Student: The target is a thioredoxin from Micromonosporaceae: MDRSGAGTSALPSDDRPATLAADDAHPAADQILLDLGVDPATPVTLLQFSSAFCAPCRATRRVLADVATMVDGVTHLEVDAESHLDAVRALDIWRTPTTLIVSGGRVVQRASGVPGKAQVVAAVAPMIGSVA

The starting binder is an antibody Fv: VH: QVQLVQSGAEMKKPGSSVKVSCKASGGIYSLLIIDWVRQAPGQGLEWMGGILILVDTAKYAEKFQGRLTITADRATNTAYMELSSLRFEDTAIYYCARFPQGDAGDYVFDYWGQGTLVTVSS VL: DIVMTQSPLSLPVTPGEPASISCRSNQSLNGMNLGAFLNWYLQRPGQSPQVLIYFASLRAPGVPDRFSGSGSGTDFTLKISRVEAEDVGVYYCMQDRLVPFTFGPGTKVDIK

This is the structural model for those sequences.
Amino acid sequence: MDRSGAGTSALPSDDRPATLAADDAHPAADQILLDLGVDPATPVTLLQFSSAFCAPCRATRRVLADVATMVDGVTHLEVDAESHLDAVRALDIWRTPTTLIVSGGRVVQRASGVPGKAQVVAAVAPMIGSVA
Amino acid sequence: QVQLVQSGAEMKKPGSSVKVSCKASGGIYSLLIIDWVRQAPGQGLEWMGGILILVDTAKYAEKFQGRLTITADRATNTAYMELSSLRFEDTAIYYCARFPQGDAGDYVFDYWGQGTLVTVSS
Amino acid sequence: DIVMTQSPLSLPVTPGEPASISCRSNQSLNGMNLGAFLNWYLQRPGQSPQVLIYFASLRAPGVPDRFSGSGSGTDFTLKISRVEAEDVGVYYCMQDRLVPFTFGPGTKVDIK
Repeated sequence: MDRSGAGTSALPSDDRPATLAADDAHPAADQILLDLGVDPATPVTLLQFSSAFCAPCRATRRVLADVATMVDGVTHLEVDAESHLDAVRALDIWRTPTTLIVSGGRVVQRASGVPGKAQVVAAVAPMIGSVA
Repeated sequence: QVQLVQSGAEMKKPGSSVKVSCKASGGIYSLLIIDWVRQAPGQGLEWMGGILILVDTAKYAEKFQGRLTITADRATNTAYMELSSLRFEDTAIYYCARFPQGDAGDYVFDYWGQGTLVTVSS
Repeated sequence: DIVMTQSPLSLPVTPGEPASISCRSNQSLNGMNLGAFLNWYLQRPGQSPQVLIYFASLRAPGVPDRFSGSGSGTDFTLKISRVEAEDVGVYYCMQDRLVPFTFGPGTKVDIK
């Protein structure tokens, strides 16, 4: 669906594809997020899928770690895609790096490739405000 | 260096099926995606579908849903496409390809297979 | 589906002169990434396509620096600073942001 990193612009917002179910449709996906170590008490998790031999994965790690440091309530979690093939399939991960923005136990946005720091901050800011 | 090598040309009759293979060799295979593109005589390029080999998950252009099947054999890094219910307008060169990813890393970005001519005639 | 158009569809060129090809999409090709999901390919006569530019502006390995890409959103341009005889062929833009991935109709570049 979304070779642009499955994190293509949301459909009504600018980055959403049509293939993945709405946030409320996948109980198995909710369990997958828990199994990967997403903490439901954390307001926003930047869930990064990475692989071996991936320079852009290292760049993404730096960007997301910086955002997690800058913004209270944001955590960065990095997952090796090759070690979690069930998650890769369930979450429709087509390339690495892929960043999933997880809030309220759901994937609310995604991006493929190396995201811009300012763009990640802009994406997470409303989610922190809504949790307040 | 990654190479994509395809199976040979096929002569087919309308209503039959064709299966084309695409073997990837010499490369790094994290989340390897192989896409299929065809080109009818005198026409442009048309994406048909692609497969993520690691998890054998394929996606298709809607036009080909129902008669195109893309599969993979991870052990041999080989992708296959099978197109059924062939018509005269399916006469084309069929390419497998690996499209560029955003960072060069240690991938080779410009590799297309050599193409497989499929001719559909009675 | 994202519809891709190209202009011109035919481009006669004189070796040594610049050339420019336009590509337009009916939806933004930007994402959260800093670039755009727009690639440029050259298909020389009798050959498979080869990538020249990816992510709108990055030259693929081995591609001469006379080729450059620019643009964002819905408007993109491929430029050849000085055309050479080996540059003859059909140039396609292609979006890989959303499935189905789609190609422009092609721009045939020929020597005058």

How does it sit?

Tutor: All structures and binding outcomes here are computed predictions, with nothing measured experimentally. H: and L: mark the heavy and light chains, each numbered sequentially; unprefixed residues are the target's.

H:I33, H:L52 and H:K59 gather around W94, and H:K59 also forms a salt bridge with D92. H:V55 rests on L85 and R89, H:L31 on R95 and T96, and H:I28 on F53. In CDR-L1, L:M32 lies against A111, Q119 and V120, while L:N33 hydrogen-bonds to the backbone of S112 and V114.

Student: Suppose we introduce H:V55M + H:K59V. What happens to binding?

Tutor: It is predicted to weaken greatly. The candidate has no reliable placement, so its contacts are unknown. Valine cannot keep the D92 salt bridge, and the longer methionine may fit poorly against L85 and R89. Either could be responsible.

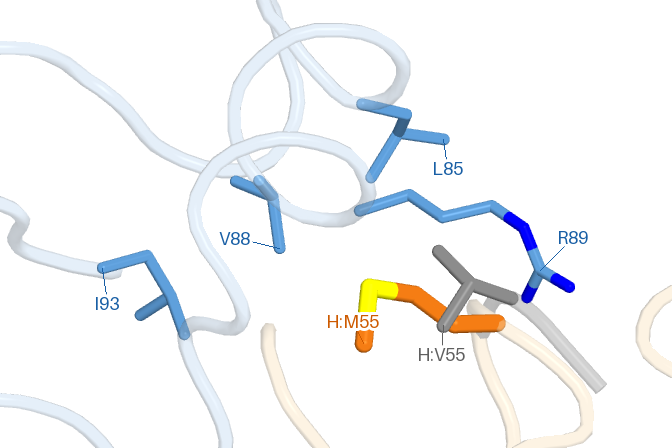
H:V55M near L85, V88 and R89, with the old side chain gray, the new one orange and target residues blue. Throughout, dashed lines are the polar contacts of just the one model drawn; the description keeps to bonds found in a majority of the models.

Student: How does H:D106N + L:L34V affect the favourability of binding?

Tutor: It goes up in the prediction, and this becomes the parent sequence. H:106, in CDR-H3, loses its charge and grazes C54 and P56 instead of F53. The shorter L:V34 gives up leucine's contact with G116, and as the binder shifts, H:I28 leaves F53. These contacts don't explain the gain.

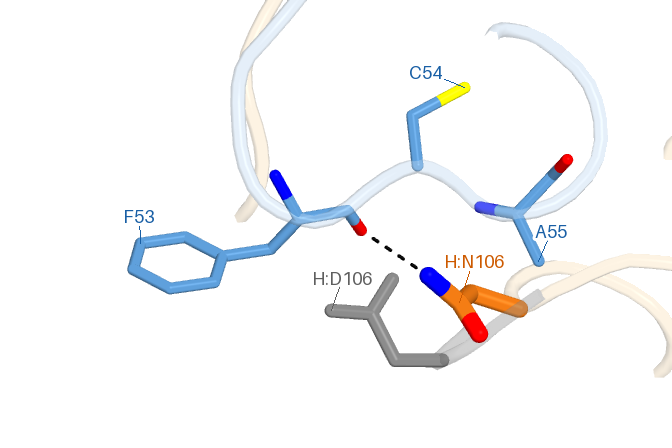
H:D106N near F53, C54 and A55, with the old binder laid onto the new pose.

Student: What's the verdict on H:S30N + L:M32Y?

Tutor: Unfavourable, with far weaker predicted binding. H:S30 in CDR-H1 hydrogen-bonds to E82; asparagine holds no steady contact. L:M32 lies against Q109, A111, Q119 and V120 and bonds backbone to backbone with G116, whereas tyrosine only brushes R110 in a different pose. A rigid ring may not fit where flexible methionine does, though both mutations lose contacts.

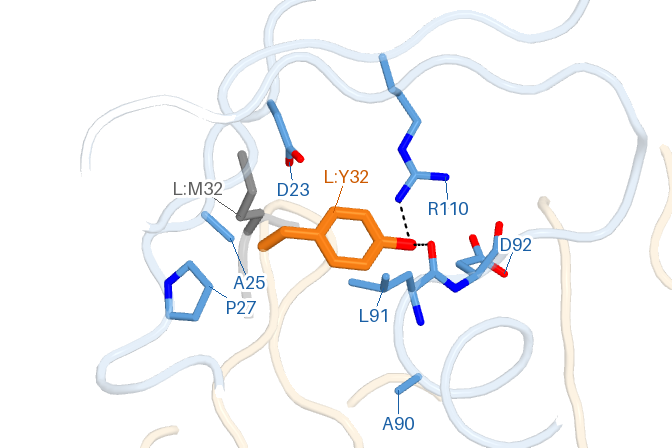
L:M32Y with target residues including L91, D92 and R110, the old binder laid onto the new pose.

Student: Should I expect H:I33F + H:P100Q to leave binding intact, or change it?

Tutor: Expect it roughly intact, so the parent sequence stays. Phenylalanine keeps isoleucine's contact with W94, and neither residue at H:100 engages the target steadily. H:F99 and H:Y107 reach R95 and H:Q101 reaches P56, but H:L31 leaves R95, perhaps an even trade.

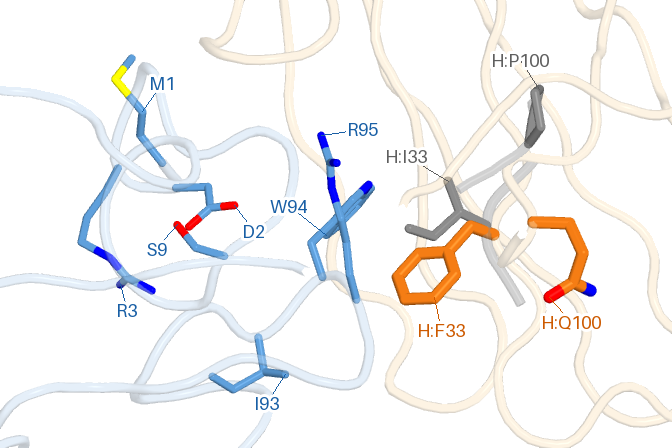
H:I33F + H:P100Q near I93, W94 and R95.

Student: Tighter or looser after H:K59E?

Tutor: Far looser, by prediction, with no dependable pose. This CDR-H2 lysine pairs with D92 and lies against W94. Glutamate would bring a negative charge toward an aspartate, plausibly turning attraction into repulsion.

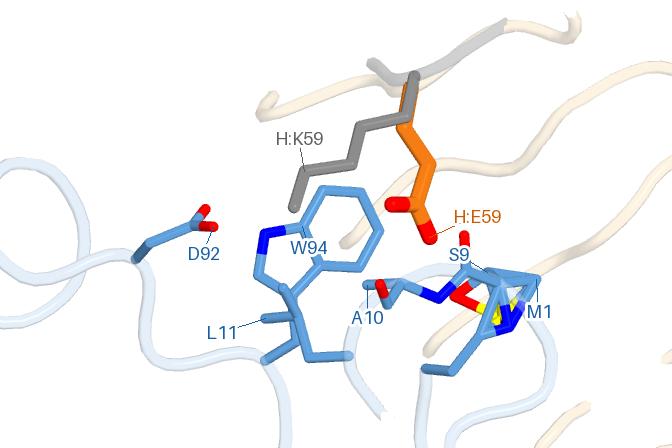
H:K59E near D92 and W94, laid onto the parent sequence's pose.

Student: Suppose we make H:A104I + L:M32H. What happens?

Tutor: Predicted binding weakens sharply, and the binder's position becomes uncertain. H:A104 only skims P56, and isoleucine adds bulk there. Histidine puts a polar ring where methionine meets A111 and V120. Both rings tried at L:32 accompany large losses, but neither comes alone.

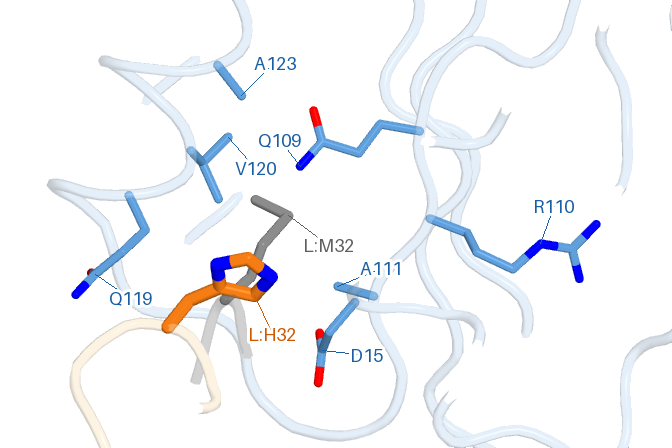
L:M32H near A111, Q119 and V120, laid onto the parent sequence's pose.

Student: How does H:I33W affect favourability?

Tutor: It is computed to go down. Tryptophan still meets W94, but the binder shifts and L:M32 trades Q119 for I101. Since the phenylalanine candidate holds level, the larger double ring may exceed the available room.

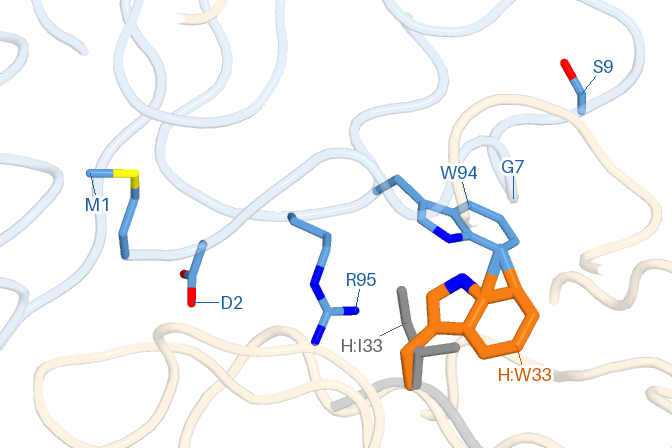
H:I33W beside W94 and R95.

Student: What's the verdict on H:L52V + H:F99L?

Tutor: Unfavourable: modelled binding is weaker. Valine still touches W94, while H:99 loses a faint contact with R3. H:I33 gains R95, but H:T57 comes away from W94. Smaller side chains may enclose that tryptophan less snugly, though the two effects can't be separated.

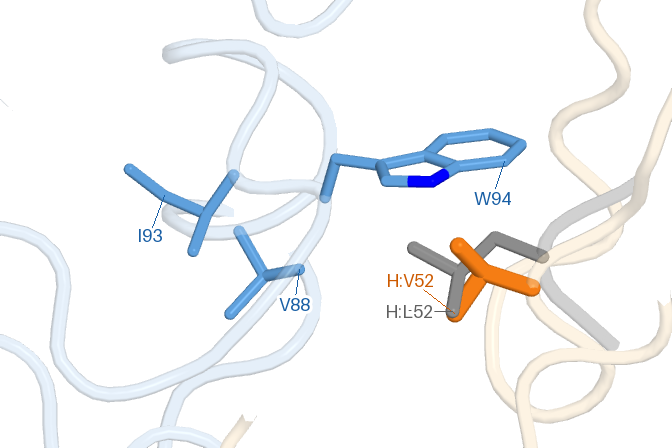
H:L52V near V88, I93 and W94.

Student: Should I expect H:K59Y + H:D103T to change binding?

Tutor: Yes, expect it to be much worse, with no trustworthy pose. Tyrosine might lie against W94, but lacks the charge to pair with D92. Replacing H:D103, which contacts G113, may also contribute.

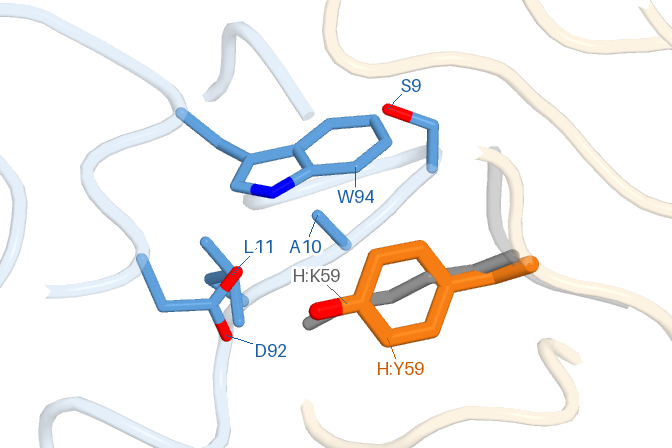
H:K59Y near D92 and W94, laid onto the parent sequence's pose.

Student: Tighter or looser after H:L31S + L:F101T?

Tutor: Neither, really, in the prediction, so the parent sequence stands. Leucine covers W94, R95 and T96; little serine just brushes S51 and T96. L:101 has no steady contact either way. H:V55 loses its backbone bond to R89 and H:T57 leaves W94, but H:I33 gains R95 and H:L54 gains A81 and E82, which may compensate.

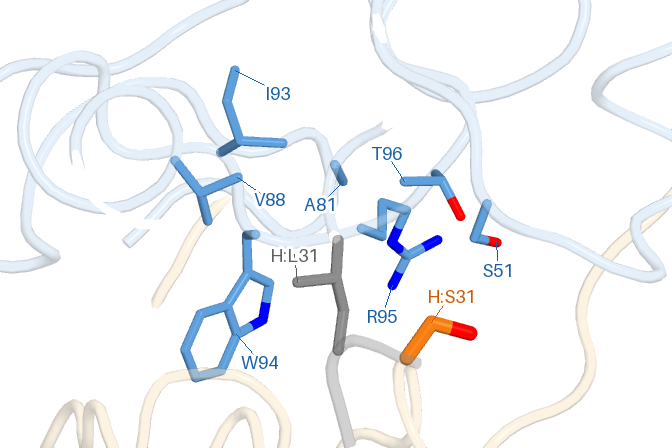
H:L31S near S51, W94, R95 and T96.

Student: Suppose we introduce L:D96N. What happens?

Tutor: Probably little change in predicted binding, and it isn't kept. This CDR-L3 aspartate has no steady contact, while asparagine makes a backbone hydrogen bond to R95. L:N33 meanwhile loses its bond to V114, possibly cancelling the benefit.

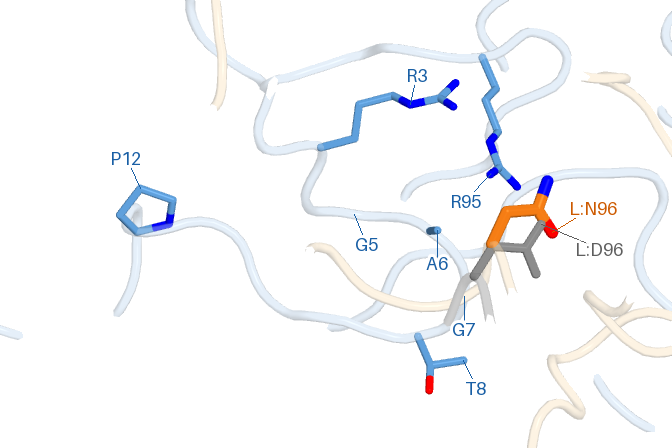
L:D96N near R3, P12 and R95.

Student: How does H:K59V + L:M94L affect favourability?

Tutor: It drops steeply in the prediction, leaving no credible placement. L:M94 has no steady target contact, so suspicion falls on the lost D92 salt bridge. Every candidate so far lacking that lysine fares much worse.

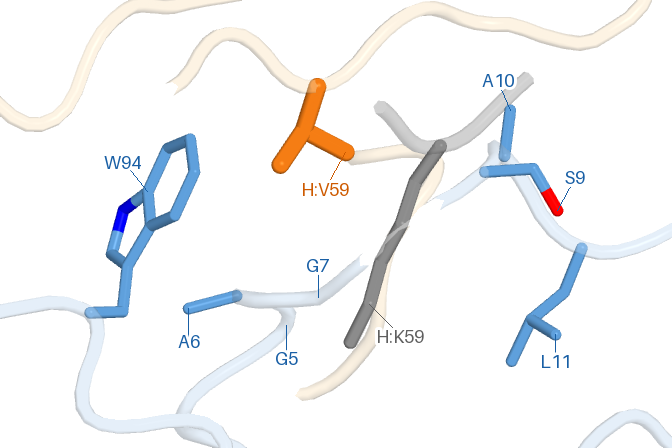
H:K59V near S9, L11 and W94.

Student: What's the verdict on L:G35N + L:D96N?

Tutor: Favourable: predicted binding improves, giving a new parent sequence. L:N96 again bonds to R95, and L:35 has no steady contact before or after. Yet L:V34 gains a backbone bond with V114, L:F37 reaches R95, and L:N33 gains G113 while losing its bond to S112. Since L:D96N alone is neutral, L:G35N seems to matter, perhaps only in combination. Replacing a flexible glycine may reshape CDR-L1.

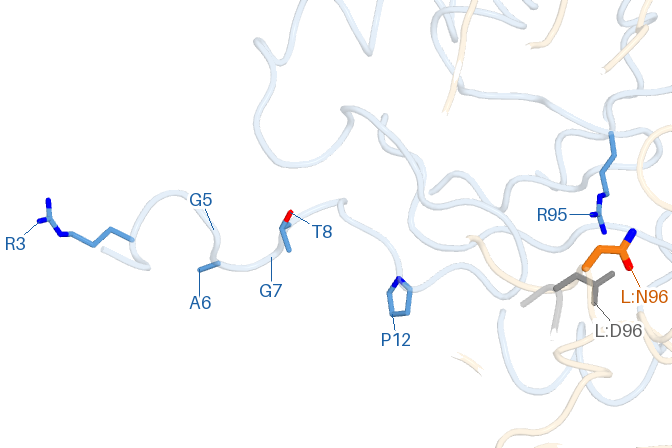
L:D96N near R3, P12 and R95.

Student: Should I expect L:N33S to change binding?

Tutor: Yes, expect a change for the better, and it is carried forward. Asparagine contacts G113 and hydrogen-bonds to the V114 backbone; serine only lightly touches S112 through P115. The contacts don't account for the gain, though a smaller side chain may let the loop settle more comfortably.

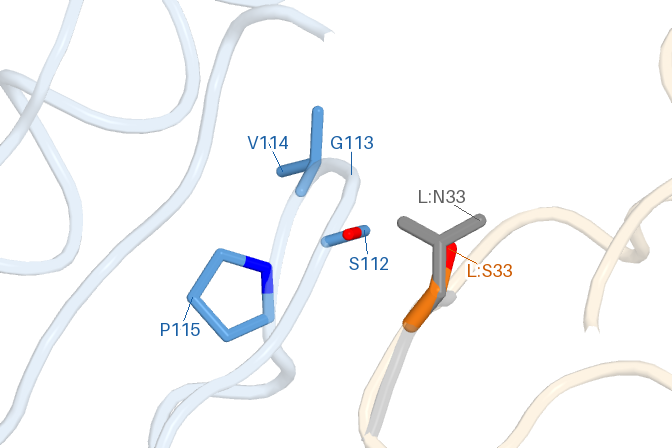
L:N33S beside S112, G113, V114 and P115.

Student: Tighter or looser after H:Q101M + H:Y107N?

Tutor: Neither, as modelled, so it isn't adopted. Glutamine skims R95 and T96, whereas the greasier methionine lies along I93 through T96. H:107 swaps a faint contact with F53 for one with R95, and H:L31 replaces H:S30 against E82. More contact at H:101 brings no net predicted gain here.

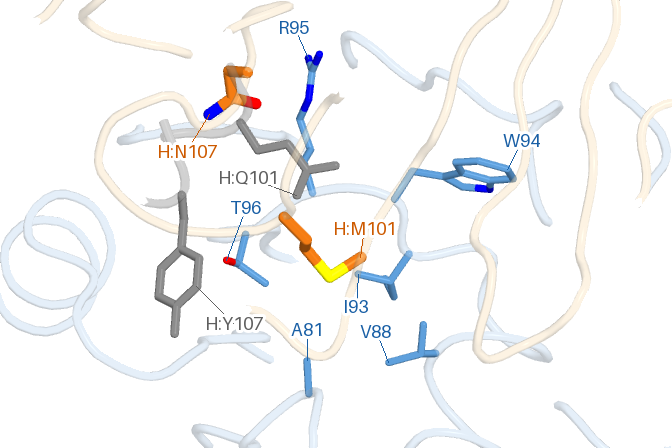
H:Q101M + H:Y107N near I93, W94, R95 and T96, with the old binder laid onto the new pose.

Student: Which design is best overall?

Tutor: The one carrying H:D106N + L:N33S + L:L34V + L:G35N + L:D96N: VH: QVQLVQSGAEMKKPGSSVKVSCKASGGIYSLLIIDWVRQAPGQGLEWMGGILILVDTAKYAEKFQGRLTITADRATNTAYMELSSLRFEDTAIYYCARFPQGDAGNYVFDYWGQGTLVTVSS VL: DIVMTQSPLSLPVTPGEPASISCRSNQSLNGMSVNAFLNWYLQRPGQSPQVLIYFASLRAPGVPDRFSGSGSGTDFTLKISRVEAEDVGVYYCMQNRLVPFTFGPGTKVDIK

It is predicted to bind far better than the start, with a confidently modelled interface.

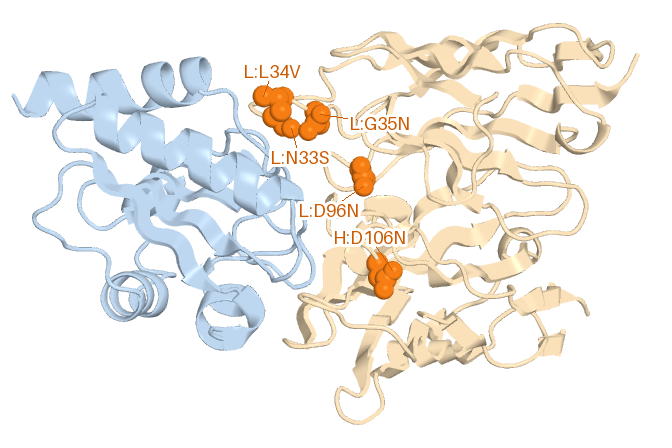
The final complex, target pale blue and binder pale orange, with side chains that differ from the start as orange spheres.

Student: So what does this target want?

Tutor: The predictions favour lysine at H:59, pairing with D92, and moderately sized hydrophobic residues around W94, such as H:I33 and H:L52. The best design also keeps H:V55 against L85, V88 and R89, H:S30 at E82, and flexible L:M32 against A111, Q119 and V120, though these are only varied in pairs.

In the light chain, they favour small serine at L:33 and asparagines at L:35 and L:96 together, with backbone bonds from L:V34 to V114 and L:N96 to R95. They argue against replacing H:K59, especially with an acid, against tryptophan at H:33 and, less certainly, against rings at L:32.